User: A lone tyrosine sits on an exposed strand of the site, between an isoleucine and an arginine. The target is the double-stranded RNA-binding domain of ribonuclease 3 from Rickettsia africae.

Target sequence: DPKTALQEWAQASDHHLPIYRLIKREGASHSSTFTVLVKVKDYEQTGTGHAIKEAEKNAARSLLHRLKN

Starting minibinder: SELLENFNITAEEVNIDESELPEGMVSIIGPEDDDDPDTLPAFIQRGKTLSVFILYSDGTAIELTVPNLTKKLSDEEIAEKGYRVIKQYYEEQQ

Predicted complex (target, then binder):
């Protein structure tokens, strides 16, 4: 799970937890698209999804890919 | 001091789902408990009040409110307090 992996990475380095913020919601209530920003230390990334947890996972996955490089 | 903080929690059942959450809501993964796919915790400070939502997948939710915050909290502080409010609430349900 990318959210769990990002949390483990953050705690291993400096004890800061990843923080997720809902920054945008679009569409009707039954067909919403959510954009979430994840921040840890000085890193941040957005992700989108049709549920907040999906957007969070996508944001975390994208940030992890950047941190591995 | 924050580790021993005892919150004055008011709990209210509400009908709200994730499409109705205000922009700016904050969340974190706590230790294992917040990775539950059947719930979504979300936190926001409104003035001197911290609102903590526990949303369930069936469209029901509980709003926990804590009054009398003394300062504007950072996102990190909101997330930390929100998690501790949830833990206290569940302990009180025992």
């Amino acid at each position: 799970d990318p959210k769990t992996a990002l949390q483990e990475w953050a705690q291993a380095s400096d004890h800061h937890l990843p923080i997720y913020r809902l920054i945008k919601r679009e569409g009707a209530s039954h067909s919403s698209t959510f954009t979430v920003l994840v921040k840890v230390k000085d890193y941040e990334q957005t992700g989108t999804g049709h549920a907040i947890k999906e957007a969070e996972k996508n944001a975390a996955r994208s940030l992890l890919h950047r941190l591995k490089n | 001091s924050e580790l021993l903080e005892n919150f004055n929690i008011t709990a209210e059942e509400v009908n709200i789902d994730e499409s109705e959450l205000p922009e700016g809501m904050v969340s974190i993964i706590g230790p294992e408990d917040d990775d539950d796919p059947d719930t979504l915790p979300a936190f926001i400070q409104r003035g001197k009040t911290l609102s903590v939502f526990i949303l369930y997948s069936d469209g029901t939710a509980i709003e926990l409110t804590v009054p009398n915050l003394t300062k504007k909290l950072s996102d990190e502080e909101i997330a930390e307090k929100g998690y501790r409010v949830i833990k206290q609430y569940y302990e009180e349900q025992q």

How do they meet?

Expert: Every structure and binding outcome here comes from computation, with nothing measured. The binder's second strand pairs with the backbone of that tyrosine, target Tyr20, and of target Leu22. Binder loops reach target Arg25, Ile52 and Lys53, while a binder helix covers target Ile19 and Arg21.

User: The first candidate makes the binder changes p.Glu18Leu, p.Glu20Asp and p.Glu23Asp. What happens?

Expert: Glu18 rests on target Phe34, Ala51 and Ile52, Glu20 grazes target Arg25, and Glu23 lies against target Ile23 and Lys24. Glu18 and Glu23 also hydrogen-bond to target backbone. The candidate is a far poorer predicted binder, with no reliable placement. Losing those bonds may contribute.

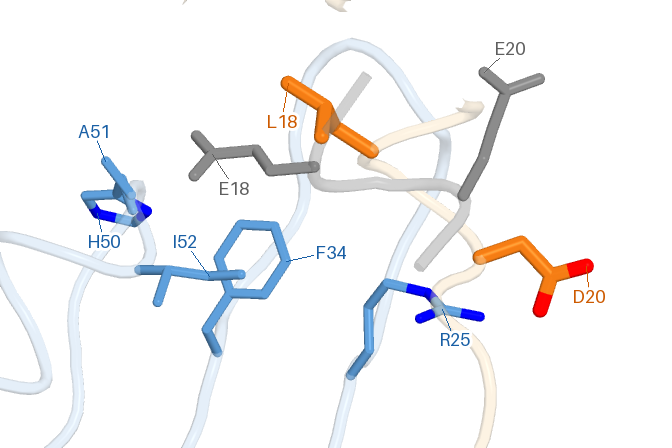
Changes p.Glu18Leu and p.Glu20Asp, overlaid on the earlier pose near target Arg25, Phe34 and Ile52, with old side chains gray, new ones orange and target residues blue. Here and below, any dashes link polar atoms that lie close in one sampled model; the text follows the consensus of the predictions, so the two can differ.

User: What about p.Met25Ala with p.Ile29Pro?

Expert: Met25 pairs with target Leu22 through its backbone, and Ile29 touches target Lys3 and Gln7. These changes are expected to help, and become the baseline. Ala25 keeps the pairing, while Pro29 only brushes Gln7. The contacts don't explain the gain, though proline may stiffen the loop.

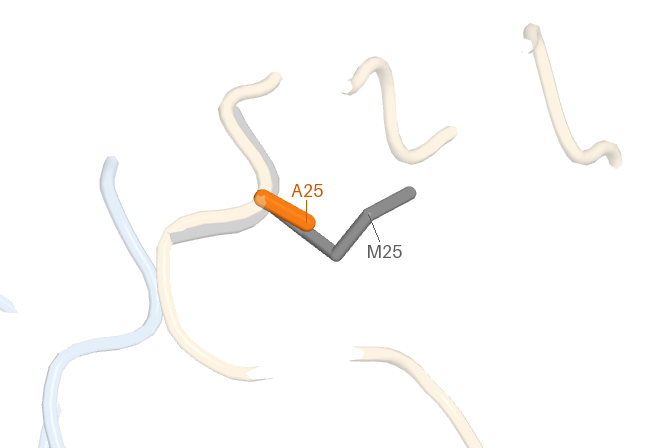
Change p.Met25Ala, with no target residue near enough to draw.

User: And p.Leu21Val with p.Ser27Arg?

Expert: Leu21's backbone bonds to target Arg25. Ser27 pairs with target Tyr20 and hydrogen-bonds to target Glu56. This is a poorer predicted binder, so the baseline stays. The backbone bonds survive, Val21 touches target Ile52 and Arg27 forms a salt bridge with Glu56, leaving the decline unexplained.

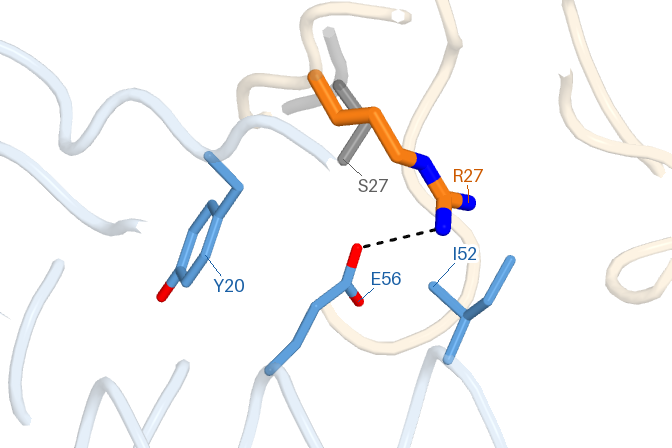
Change p.Ser27Arg beside target Tyr20, Ile52 and Glu56.

User: Suppose p.Ser27Asp comes with p.Asp38Ser?

Expert: Ser27 bonds to target Glu56, and Asp38 skims target Lys53. The pair is expected to hurt badly. Ser38 remains marginal, but Asp27 sets a negative charge beside Glu56, which probably repels it. Binder Val26 also loses target Arg21.

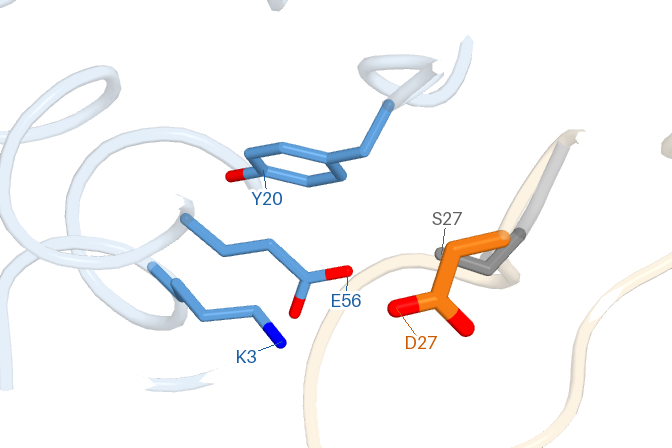
Change p.Ser27Asp among target Lys3, Tyr20 and Glu56.

User: How do p.Asp38Tyr and p.Asp75Gln fare?

Expert: Asp38 has just that light contact, whereas Asp75, on the helix, forms a salt bridge with target Arg21. The result is a much poorer predicted binder that finds no dependable pose. Neutral glutamine cannot supply that charge pairing, though the bulky tyrosine may share the blame.

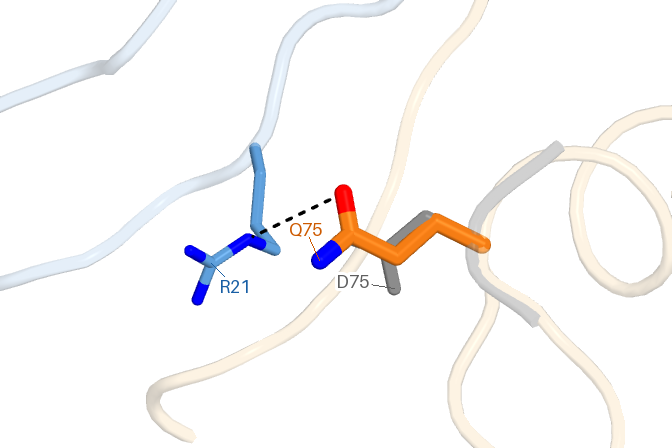
Change p.Asp75Gln next to target Arg21.

User: What of p.Ser19Trp and p.Glu23Tyr?

Expert: Ser19 touches target Ser29, Glu23 touches target Lys24, and both hydrogen-bond with target Arg25. The changes are expected to hurt greatly, and the complex is too uncertain to read. Large rings may be hard to fit along this loop.

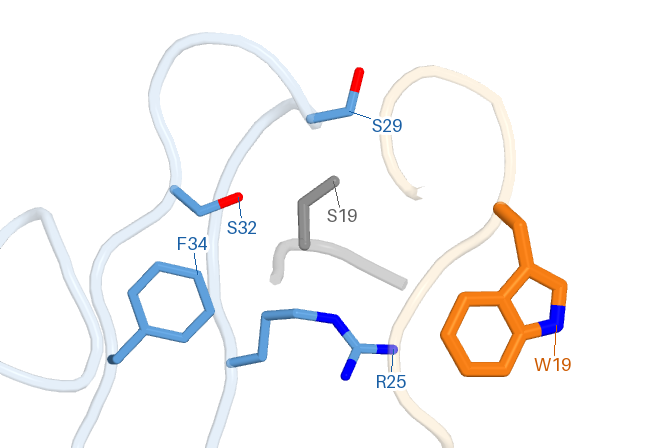
Change p.Ser19Trp, overlaid on the earlier pose near target Arg25, Ser29 and Phe34.

User: And tyrosines through p.Leu21Tyr and p.Pro37Tyr?

Expert: Leu21 and Pro37 make backbone hydrogen bonds to target Arg25 and Lys53, respectively. This candidate is a far poorer predicted binder, again without a trustworthy pose. Either replacement could distort the loop that presents its bond.

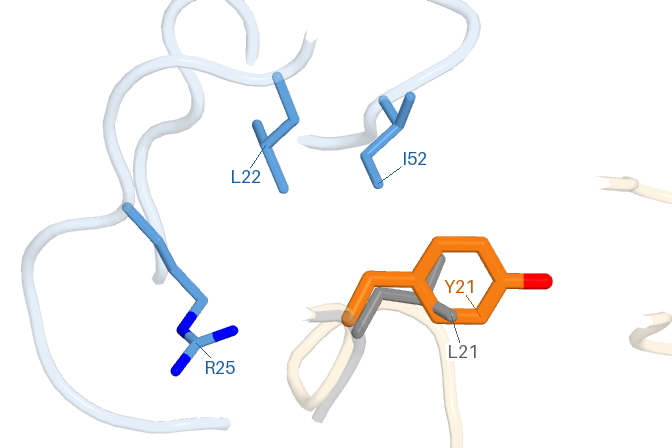
Change p.Leu21Tyr near target Leu22, Arg25 and Ile52.

User: Next come p.Ala25Leu, p.Asp38Ser and p.Ala79Ile.

Expert: Ala25 pairs with target Leu22, Asp38 grazes target Lys53, and Ala79 sits on target Ile19. Together the changes are expected to hurt. Those contacts persist and binder Gly24 gains a bond to target Arg21, but binder Thr39 and Leu40 lose target Lys53 and Ile52, respectively. The added bulk may nudge that loop away.

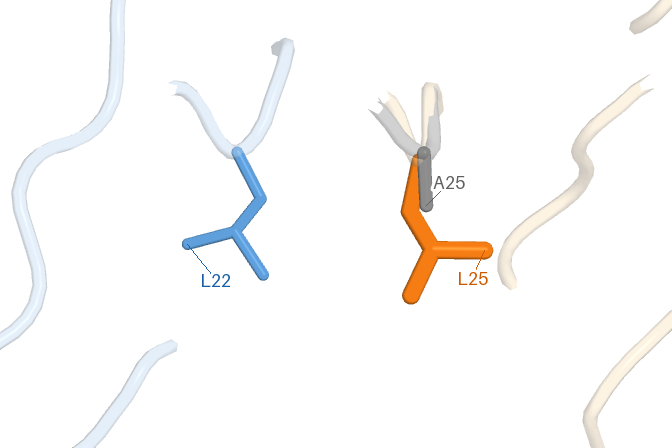
Change p.Ala25Leu beside target Leu22.

User: What does p.Ser19Asp do alongside p.Ser27Arg?

Expert: Ser19 contacts target Arg25 and Ser29, while Ser27 contacts target Tyr20 and Glu56. This is a better predicted binder and the new baseline. Asp19 takes over from binder Glu18, resting on target Phe34 and Ala51 and bonding to the backbone of target Ile52. Glu18 now forms a salt bridge with target Lys53, and Arg27 with Glu56, although each also nears a like charge.

Aspartate suits the exposed backbone NH groups at the start of a helix, which may explain the gain. Arg27 also appeared in a losing candidate, so its own value is unclear.

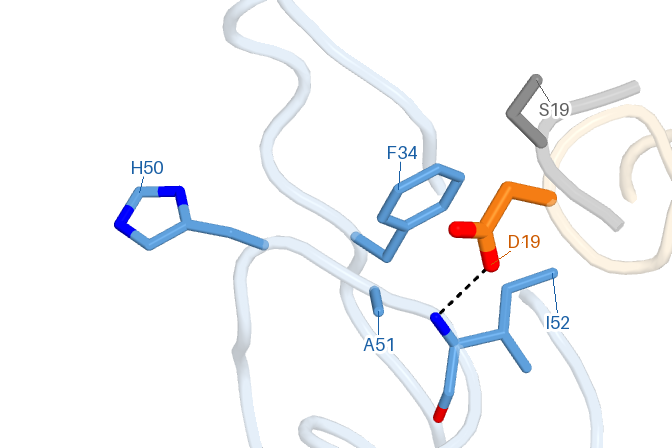
Change p.Ser19Asp near target Phe34, Ala51 and Ile52, with the old binder overlaid on the new pose.

User: How about p.Ala25Glu and p.Ile28Val?

Expert: Ala25 pairs with target Leu22, and Ile28 leans on target Ile19. The combination is expected to hurt severely. Glu25 presses against Leu22, Val28 adds target Leu17, and binder Leu21 loses its contact with target Ile52. A charge against a greasy leucine is a plausible cost.

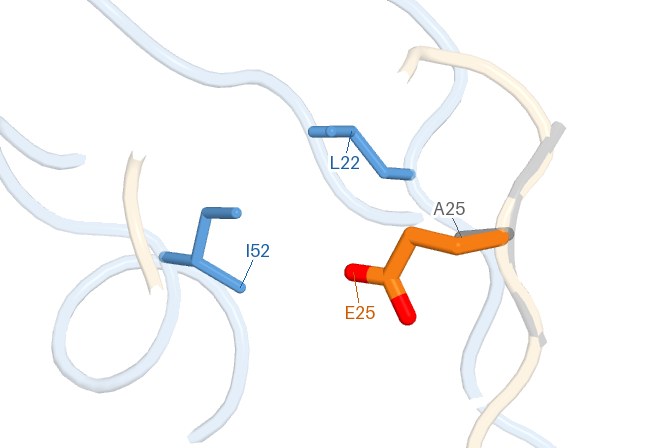
Change p.Ala25Glu near target Leu22 and Ile52.

User: And p.Glu23Leu, p.Pro37Asp and p.Glu76Asn?

Expert: Glu23 touches target Lys24 and bonds to the backbone of target Arg25. Pro37 brushes target Lys3, and Glu76 lies on target Ile19. Predicted binding is about the same, so the baseline stands. Leu23 trades the bond for packing on target Leu22, perhaps an even exchange. Asp37 has no lasting contact, and Asn76 still meets Ile19.

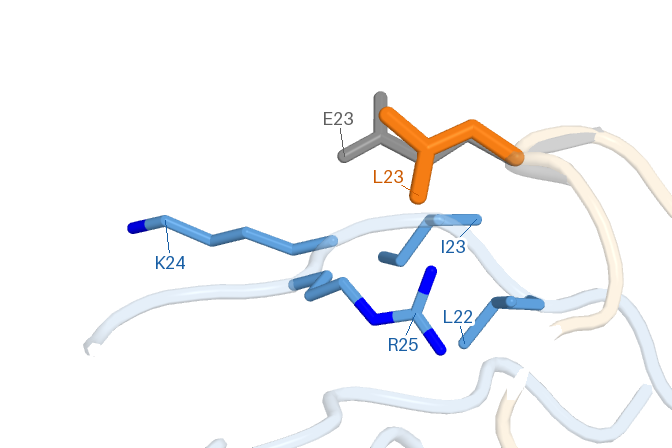
Change p.Glu23Leu along target Leu22, Ile23, Lys24 and Arg25.

User: What follows from p.Val26Ile, p.Ile28Val and p.Asp38Asn?

Expert: Val26 rests on target Arg21, Ile28 on target Ile19, and Asp38 now on target Lys53. The trio is expected to help and is carried forward as the baseline. Ile26 spans Ile19 and Arg21, Val28 keeps Ile19, and Asn38 hydrogen-bonds to target Asp1 and, through its backbone, to Lys53. Fuller hydrophobic cover and a neutral partner for Asp1 could both contribute.

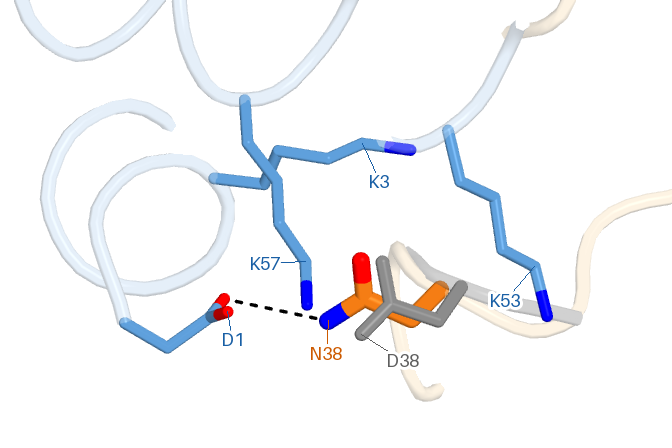
Change p.Asp38Asn among target Asp1, Lys3, Lys53 and Lys57.

User: Consider p.Leu21Ala, p.Glu23Pro and p.Ala25Phe.

Expert: Leu21 contacts target Arg25 and Ile52, Glu23 contacts target Lys24 and Arg25, and Ala25 pairs with target Leu22. This is a much poorer predicted binder. Phe25 keeps the pairing, but Ala21 and Pro23 hardly reach the target. Losing their bonds to Arg25 likely loosens the approach to the strand, despite a new salt bridge to it from binder Glu20.

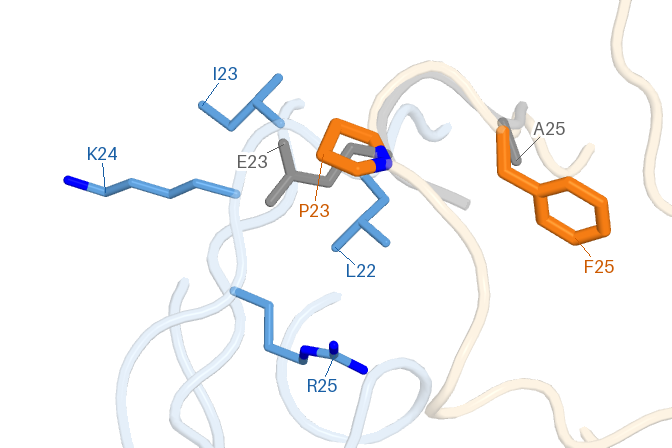
Changes p.Glu23Pro and p.Ala25Phe along target Leu22 through Arg25.

User: What about p.Leu21Lys with p.Asn38Gln?

Expert: Leu21 holds target Arg25 and Ile52, and Asn38 bonds to target Asp1 and Lys53. The changes are expected to hurt substantially. Lys21 makes no stable contact, Gln38 merely skims target Lys53 and Lys57, and binder Asp19 loses its bond to Ile52. Both loops seem to lose their grip.

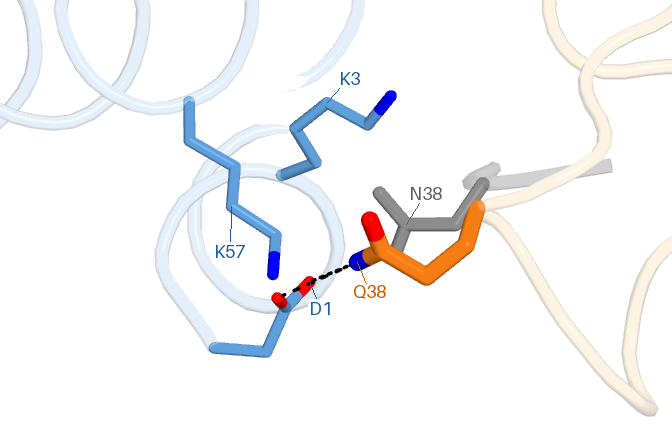
Change p.Asn38Gln near target Asp1, Lys3 and Lys57.

User: And p.Glu18Met, p.Glu23Leu and p.Val28Ile?

Expert: Glu18 has its salt bridge with target Lys53, Glu23 contacts target Lys24 and Arg25, and Val28 touches target Ile19. This is neither a better nor a poorer predicted binder, and the baseline remains. Met18 lies on target Ile52 and Lys53, Leu23 on target Leu22 and Lys24, and Ile28 adds target Leu17. New packing may offset the lost polar bonds.

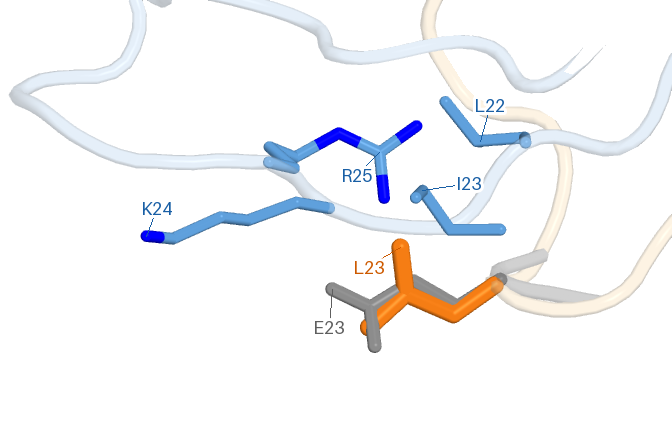
Change p.Glu23Leu beside target Leu22, Lys24 and Arg25.

User: How do p.Asp19Gln and p.Ile26Glu turn out?

Expert: Asp19 contacts target Arg25, Phe34, Ala51 and Ile52, while Ile26 covers target Ile19 and Arg21. The candidate is a far poorer predicted binder. The pose moves, Gln19 only grazes Arg25, and binder Val28 leaves Ile19. Glu26 gains a salt bridge with Arg21, apparently too little compensation.

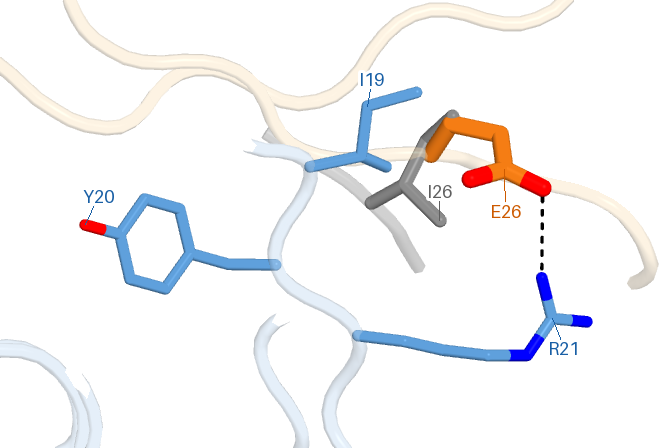
Change p.Ile26Glu facing target Ile19, Tyr20 and Arg21.

User: What about p.Glu18Ser and p.Asp75Asn?

Expert: Glu18 forms a salt bridge with target Lys53, and Asp75 forms one with target Arg21 while touching target Ile19. These changes are expected to hurt a great deal. Ser18 scarcely reaches the target, and Asn75 keeps only Ile19. Removing both bridges with no replacement packing is the likely cause.

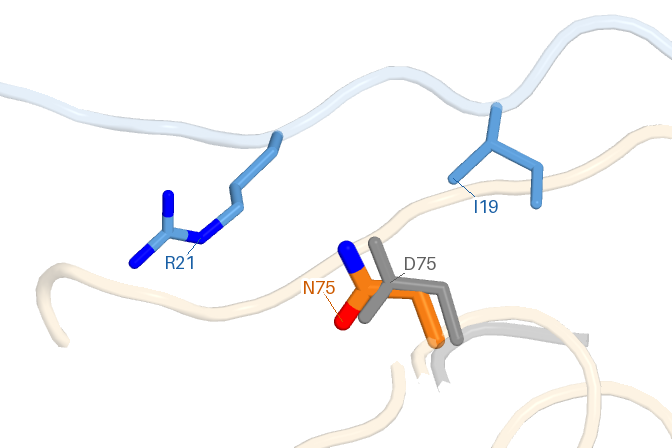
Change p.Asp75Asn beside target Ile19 and Arg21.

User: And p.Ile26Asp, p.Asn38Ser and p.Asp75Gln?

Expert: Ile26 and Asp75 both contact target Ile19 and Arg21, and Asn38 bonds to target Asp1 and Lys53. This is a poorer predicted binder. Asp26 takes over the salt bridge with Arg21, Gln75 retains Ile19, and Ser38 has no persistent contact. Relocating the charge seems not to make up for the lost isoleucine and asparagine.

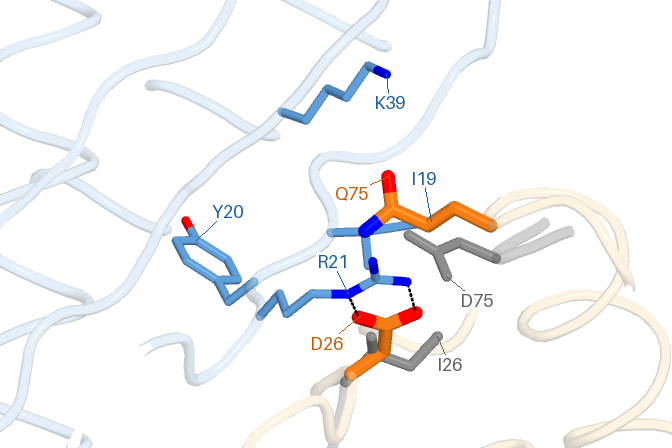
Changes p.Ile26Asp and p.Asp75Gln near target Ile19, Arg21 and Lys39.

User: Which design comes out best overall?

Expert: The baseline carrying p.Ser19Asp, p.Met25Ala, p.Val26Ile, p.Ser27Arg, p.Ile28Val, p.Ile29Pro and p.Asp38Asn. It is a far better predicted binder than the start, with a confidently modelled interface.

Final sequence: SELLENFNITAEEVNIDEDELPEGAIRVPGPEDDDDPNTLPAFIQRGKTLSVFILYSDGTAIELTVPNLTKKLSDEEIAEKGYRVIKQYYEEQQ

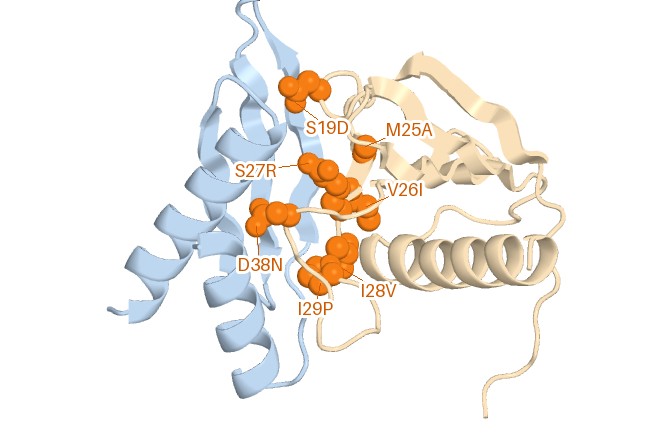
The final complex, with the target pale blue, the binder pale orange and side chains that differ from the start as orange spheres.

User: So what does this target want from a binder?

Expert: The changes came in groups, so individual preferences are inferences. The predictions favor a strand paired with target Tyr20 and Leu22, with small alanine at binder position 25 and hydrophobic residues at 26 and 28 over target Ile19. Binder Arg27 can pair with target Glu56, and Asp75 with target Arg21.

In the binder's loops, they favor Asp19 at the backbone of target Ile52, Leu21 against that residue's side chain, and Asn38 toward target Asp1. Glutamate or methionine works at binder position 18, and glutamate or leucine at 23.

The predictions disfavor aromatic rings at binder positions 19, 21, 23, 37 and 38, larger residues at 25, acids at 26 or 27, and neutralizing Asp75. Every candidate that replaces Leu21 is also a poorer predicted binder.